The target is a HEPN domain-containing protein from Paenibacillus, possibly one domain of a longer chain: MVEIKERLLVLKMHEDVCYSICLYMLQCETMACEAAKAALYNLMKCDSFFVEDSHTKSILLRKESMKCALQLVKLKS

The starting design is a minibinder of 78 residues: SSKLEIVVKQILVVIANPNLSKAEKREAIRKLVKPLQAQGLEVLARHPGLTEAQKQEIRNQEPIQVEEFVDIVEEELM

Computed backbone of the complex, before any changes:
């Protein structure tokens, strides 16, 4: 299992991309920040994310970002 | 209200249409989400927290991102 300190470093590397994906979809900085925080929180708990290669990490990051943005809109509608 | 919220309302109308096959629904949804990504790139260009390399990578993956979003919409709404 990947140590918590290493997980935080990996997620810090991906945080700007996660935010940019959420900003794309939501076109609102406040909502994008909220969705990105949710996505990073979920990925922090996803053991497989941290052991996957860079390509698979990118796919998982993008999917979780899009999912959280969509879920945020679903909850508010 | 967010632009995604507006697009989701339009997607729900597509999903509810009994005259469309699943493939036709996916194509209609694709047409609805593609302009959202184009508008999002405009917002992204104004964001100071992203490097130009990060912005360019997102632009290069736009077609893949559209298909991934359609897949997620199918999973979450259909």
């Amino acid at each position: 299992m990947v140590e918590i300190k290493e997980r935080l470093l990996v997620l810090k590397m991906h945080e700007d991309v996660c935010y940019s994906i959420c900003l794309y979809m939501l076109q609102c900085e406040t909502m994008a920040c909220e969705a990105a925080k949710a996505a990073l929180y979920n990925l922090m708990k996803c053991d497989s994310f941290f052991v996957e290669d860079s390509h698979t990490k990118s796919i998982l990051l993008r999917k979780e970002s899009m999912k959280c943005a969509l879920q945020l809109v679903k909850l508010k509608s | 209200s967010s632009k995604l919220e507006i697009v989701v309302k339009q997607i729900l109308v597509v999903i509810a249409n009994p005259n469309l096959s699943k493939a036709e629904k996916r194509e209609a949804i694709r047409k609805l989400v593609k302009p959202l990504q184009a508008q999002g790139l405009e917002v992204l260009a104004r964001h100071p927290g992203l490097t130009e390399a990060q912005k360019q990578e997102i632009r290069n993956q736009e077609p893949i991102q559209v298909e991934e979003f359609v897949d997620i919409v199918e999973e979450e709404l259909m």

The site is mostly helical and draws on two stretches of the target. One runs from D16 to M31 and includes the largely hydrophobic L23, Y24, M25 and L26, followed by Q27 in a loop. The other runs from I59 to K74, where the nonpolar M66, A69, L70 and V73 sit among the positively charged R62, K63, K67 and K74. The binder's second helix lies against the first stretch, its third helix mainly against the other, and its first helix reaches both.

All structures and binding effects described here are computed rather than measured. Each mutant makes one substitution in the parent sequence, meaning the best design so far.

The first mutant, L50M, is predicted to bind about as well as the starting design. In a binder loop, L50 rests against the target's D16 and S20. Methionine keeps only the S20 contact, and binder Q65 loses touch with target R62. The two nonpolar side chains seem to serve about equally here, and leucine stays.

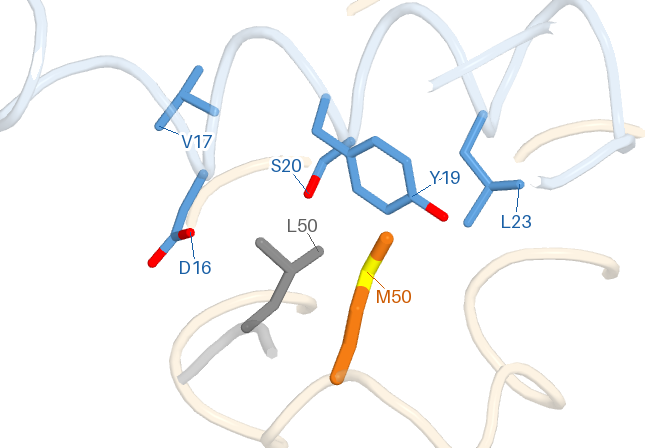
L50M, with the old side chain in gray, the new one in orange, and target residues including D16 and S20 in blue. In every panel, a dashed line is a polar contact in that particular model; some don't hold up in repeat predictions, and the text doesn't count them.

With E68K, predicted affinity falls. E68, on the binder's third helix, lies against target R62 and M66 and forms a salt bridge with the arginine. The lysine mutant cannot be placed on the target with confidence, so its contacts are unknown. A likely explanation is that reversing the charge replaces an attraction to R62 with a repulsion, and the parent sequence keeps its glutamate.

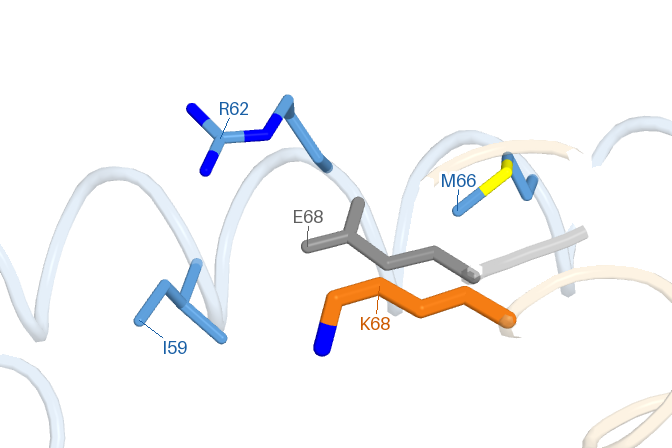
E68K beside the target's I59, R62 and M66.

V73E is computed to be strongly unfavorable. This is the binder's own V73, on the third helix, and it only grazes target L70. The glutamate version has no reliable bound arrangement. So slight a contact does not explain so large an effect, though the valine may help hold the binder's helices together, in a spot where a charge would be costly.

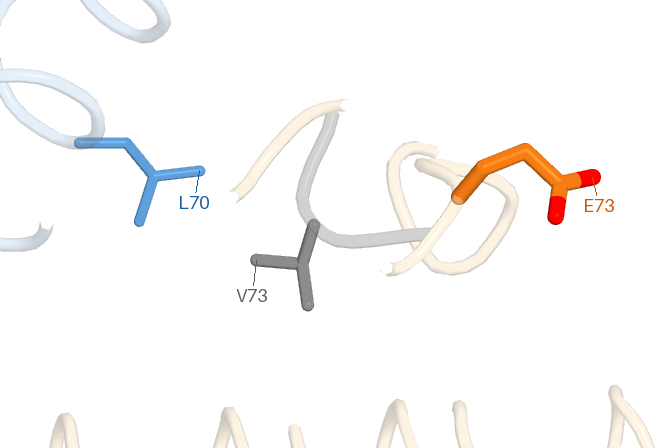
Binder V73E near target L70, with the mutant laid onto the earlier design's pose.

Back in the binder's loop, L50I leaves predicted affinity essentially unchanged. Like methionine, isoleucine holds on to target S20 and gives up D16, while binder L44 picks up target L23. Position 50 appears tolerant of nonpolar side chains of about this size, and the D16 contact looks dispensable. The starting design remains the parent sequence.

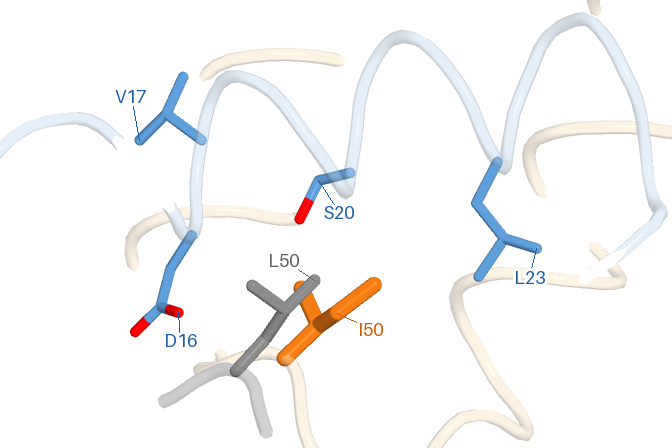
L50I with target D16, V17, S20 and L23.

The L36P mutant is predicted to bind worse. L36 belongs to the binder's second helix and brushes only lightly against target Y24, M25 and Q27. With proline there, no dependable complex emerges. Proline lacks the amide hydrogen used in helical hydrogen bonds and restricts the backbone, so it may distort the helix that presents several interface residues.

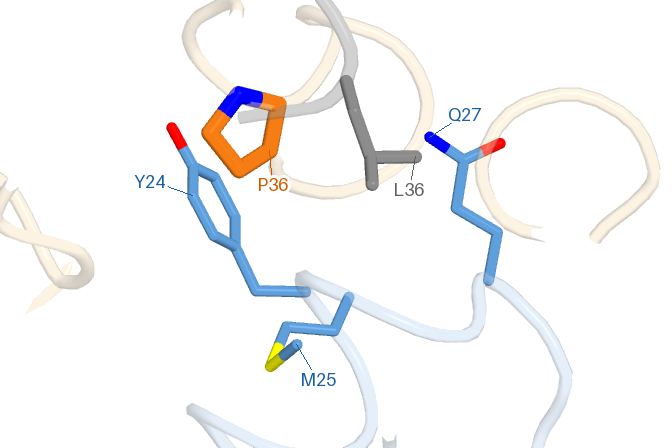
L36P next to the target's Y24, M25 and Q27.

Predicted affinity rises sharply with P48Y. The proline, in the binder's second helix, has no consistent contact with the target, whereas tyrosine settles against target S20. Elsewhere, binder L44 gains target L23, and binder E62 both touches and hydrogen-bonds to target Y24. The ring offers new surface, and removing proline may also let the helix sit differently, but this mutant cannot separate the two effects. P48Y joins the parent sequence.

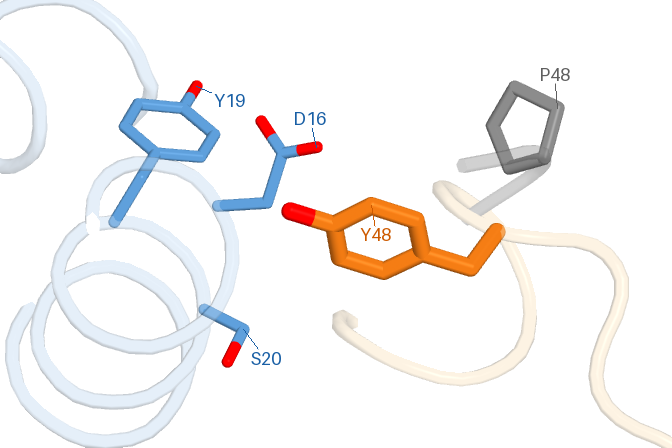
P48Y with target D16, Y19 and S20, the old binder laid onto the new pose.

On that background, L44W is predicted to bind far worse. Leucine, on the second helix, fits against target S20, L23 and Y24. Tryptophan keeps S20 and Y24 and even hydrogen-bonds to the S20 backbone, but loses L23. Other hydrogen bonds are reshuffled: target Y24 trades binder E62 for the backbone of binder Q37, and target Q27 trades the backbone of binder L36 for binder Q39. The large indole probably crowds a well-fitted patch, and leucine is retained.

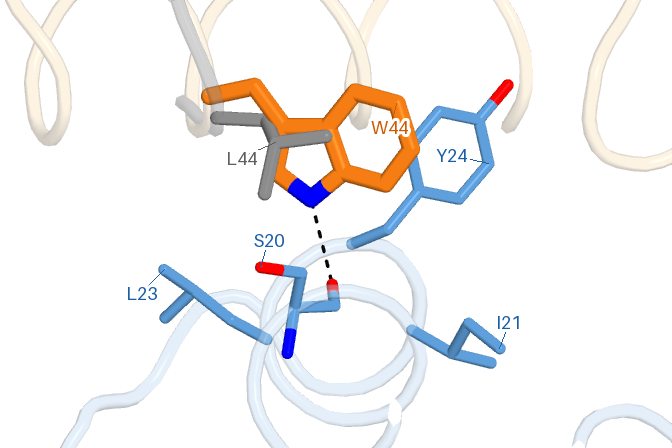
L44W among target S20, I21, L23 and Y24.

S2W, in the loop at the binder's N-terminus, is computed to be unfavorable. The serine tucks against target L26 and M31, while tryptophan finds no lasting partner. Binder Q39 gains a hydrogen bond to target Q27, but binder E62 no longer leans on target Y24. This edge of the site seems to suit a small residue better than a bulky ring.

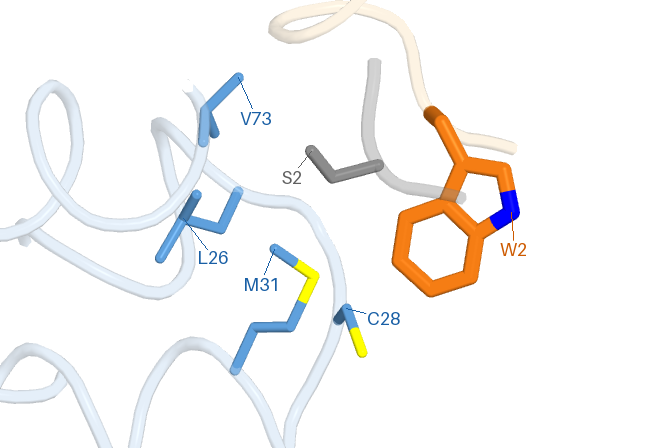
S2W with the target's L26, C28, M31 and V73.

L36K makes predicted affinity fall steeply. In the current parent sequence, the backbone of binder L36 hydrogen-bonds to target Q27, while the lysine mutant has no trustworthy placement. Lysine could make the same backbone bond, so that contact alone does not explain the result. Perhaps the nonpolar side chain supports the binder's own packing in a way that neither a charged residue nor proline can.

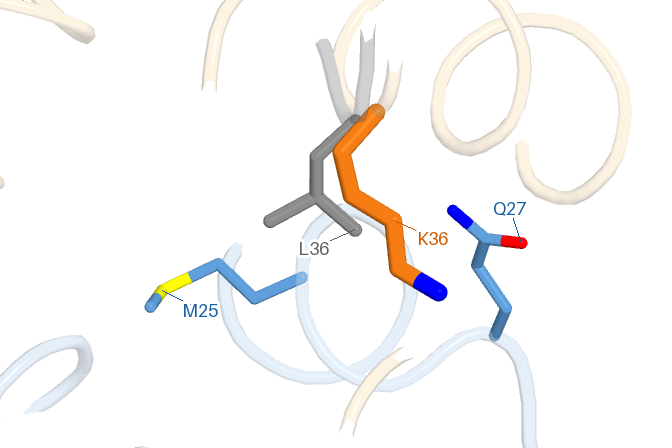
L36K alongside target M25 and Q27.

The V43M mutant is predicted to bind worse than the parent sequence. Valine and methionine both meet target L23 and Q27 from the second helix, and the only contact lost is the packing of binder E62 against target Y24. The contacts give little explanation. A longer, more flexible side chain may cost more to hold in place while reaching nothing new.

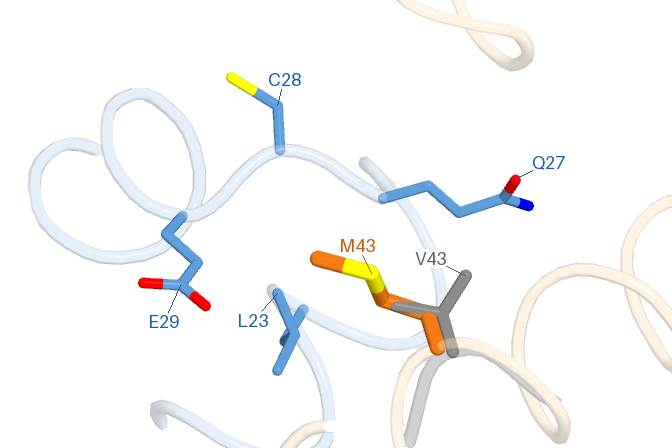
V43M facing target L23, Q27, C28 and E29.

Q37M is computed to be favorable. Glutamine at this second-helix position touches only target Y24, and methionine extends the contact to M25. The hydrogen bond to Y24 passes from binder E62, which also stops touching the ring, to binder Q65, and binder K3 gains a backbone-to-backbone hydrogen bond with target L26. A nonpolar chain of similar length plausibly suits these hydrophobic neighbors better than an amide does. The parent sequence now carries P48Y+Q37M.

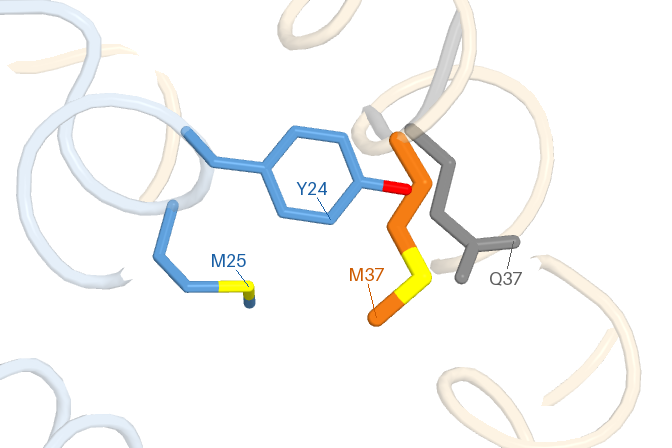
Q37M beside the target's Y24 and M25.

At the same position, M37F is predicted to bind worse. Phenylalanine keeps target Y24 and M25 and reaches M66 as well, yet the backbone hydrogen bond between binder K3 and target L26 disappears. The rigid ring may nudge the binder out of position where flexible methionine can adapt. Touching more of the target need not mean a better fit, and methionine stays.

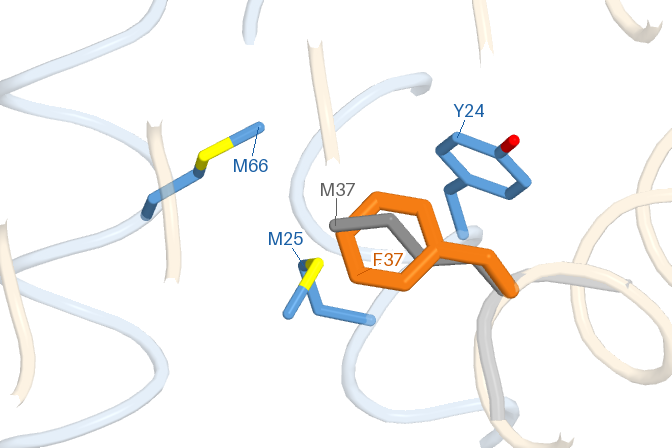
M37F with target Y24, M25 and M66.

With Q65W, predicted affinity rises. The glutamine, on the third helix, hydrogen-bonds to target Y24, whereas tryptophan spreads across Y24, R62 and M66, spanning both stretches of the site. Binder E62 resumes its hydrogen bond to Y24, and binder E68 gains contact with target K63. An indole is well suited to lying against aromatic, arginine and methionine side chains, and here it apparently has room to do so. The parent sequence becomes P48Y+Q37M+Q65W.

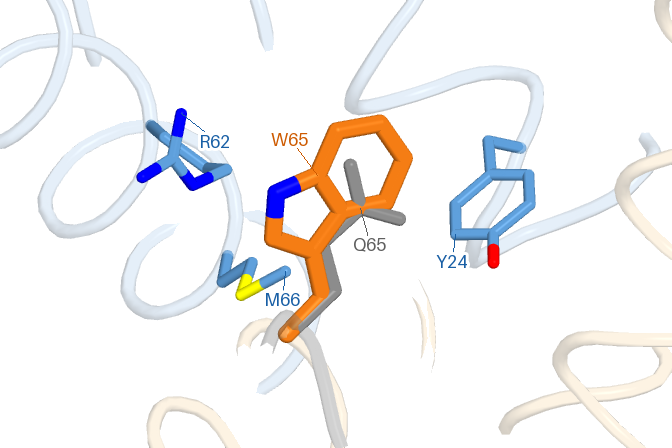
Q65W among target Y24, R62 and M66.

F69L, one turn along the third helix, is computed to be unfavorable. Leucine reaches the same target residues as phenylalanine: M25, M66 and L70. Around it, however, binder M37 loses target M25, binder E68 loses target K63, and binder E76 loses target L70. The larger ring probably fills this hydrophobic patch more completely and keeps its neighbors seated, and it remains in the parent sequence.

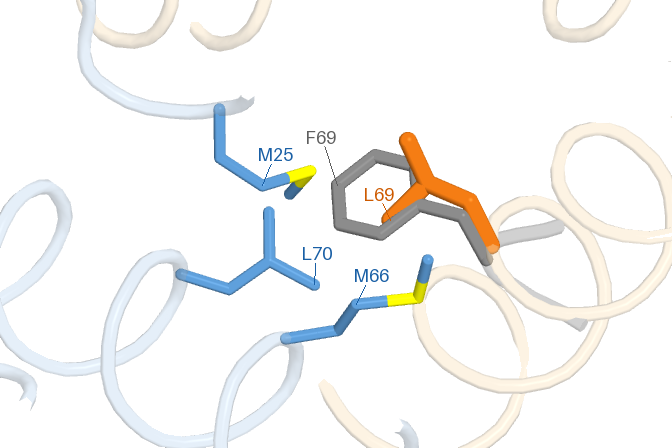
F69L against the target's M25, M66 and L70.

Predicted affinity hardly moves with L44I. Isoleucine lets go of target S20 but keeps L23 and Y24, with no changes elsewhere. Set beside the tryptophan result, this suggests that binder position 44 needs a moderately sized aliphatic group against L23 and Y24, and that its exact branching matters little. The substitution is not carried forward.

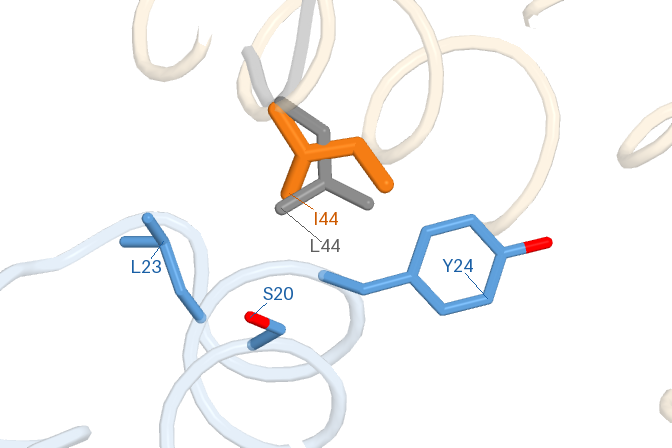
L44I near target S20, L23 and Y24.

L36V is computed to be roughly neutral. Valine preserves the backbone hydrogen bond to target Q27. Binder Q39 gains a hydrogen bond to Q27 and binder H47 touches target E29, while binder S2 loses target M31 and binder K3 loses its links to target L26 and Q27. These shifts may offset each other. Unlike proline or lysine, valine offers both an ordinary backbone and a nonpolar side chain, which fits a structural role for this position. The parent sequence keeps leucine.

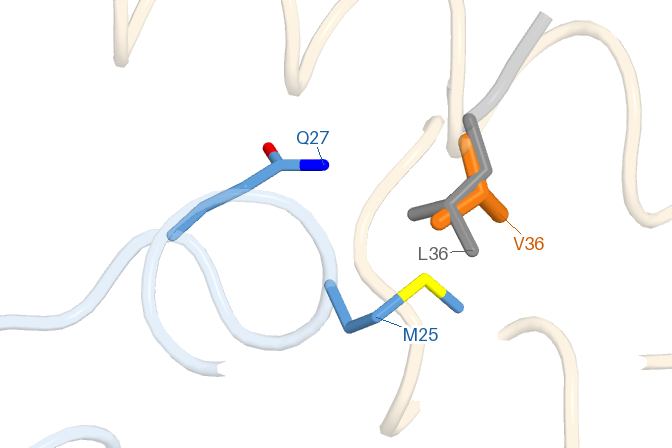
L36V with the target's M25 and Q27.

The best design overall is P48Y+Q37M+Q65W, which is predicted to bind far better than the starting design and has a confidently modelled interface: SSKLEIVVKQILVVIANPNLSKAEKREAIRKLVKPLMAQGLEVLARHYGLTEAQKQEIRNQEPIWVEEFVDIVEEELM

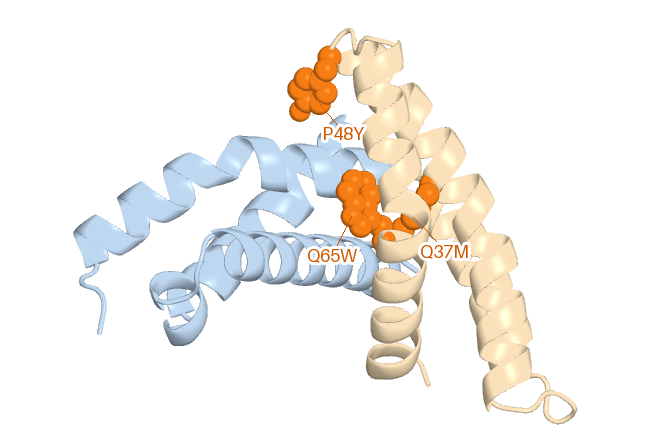
The whole final complex, with the target in pale blue, the binder in pale orange, and the side chains introduced by P48Y+Q37M+Q65W as orange spheres.

Against this target, the predictions favor a binder that covers the hydrophobic surface around target L23, Y24, M25 and M66 with side chains matched to the space available. That means flexible methionine at binder position 37, compact valine at 43, leucine or isoleucine at 44, and large aromatics at 65 and 69. Tyrosine in place of proline at 48 brings the largest predicted gain, and in the final design it both touches and hydrogen-bonds to target S20. Binder L4, V8, I72 and L77 extend the nonpolar contact, though none of them is tested by substitution.

Around that center, the predictions favor glutamate over lysine at binder position 68, opposite target R62. The final model also pairs binder E76 with target K67 and binder E62 with target Y24. A small residue suits binder position 2, leucine or valine suits 36, and position 50 accepts leucine, isoleucine or methionine. The changes they disfavor are extra bulk at binder positions 2, 43 and 44, a rigid ring at 37, a smaller side chain at 69, proline or lysine at 36, a positive charge at 68 and a negative one at 73.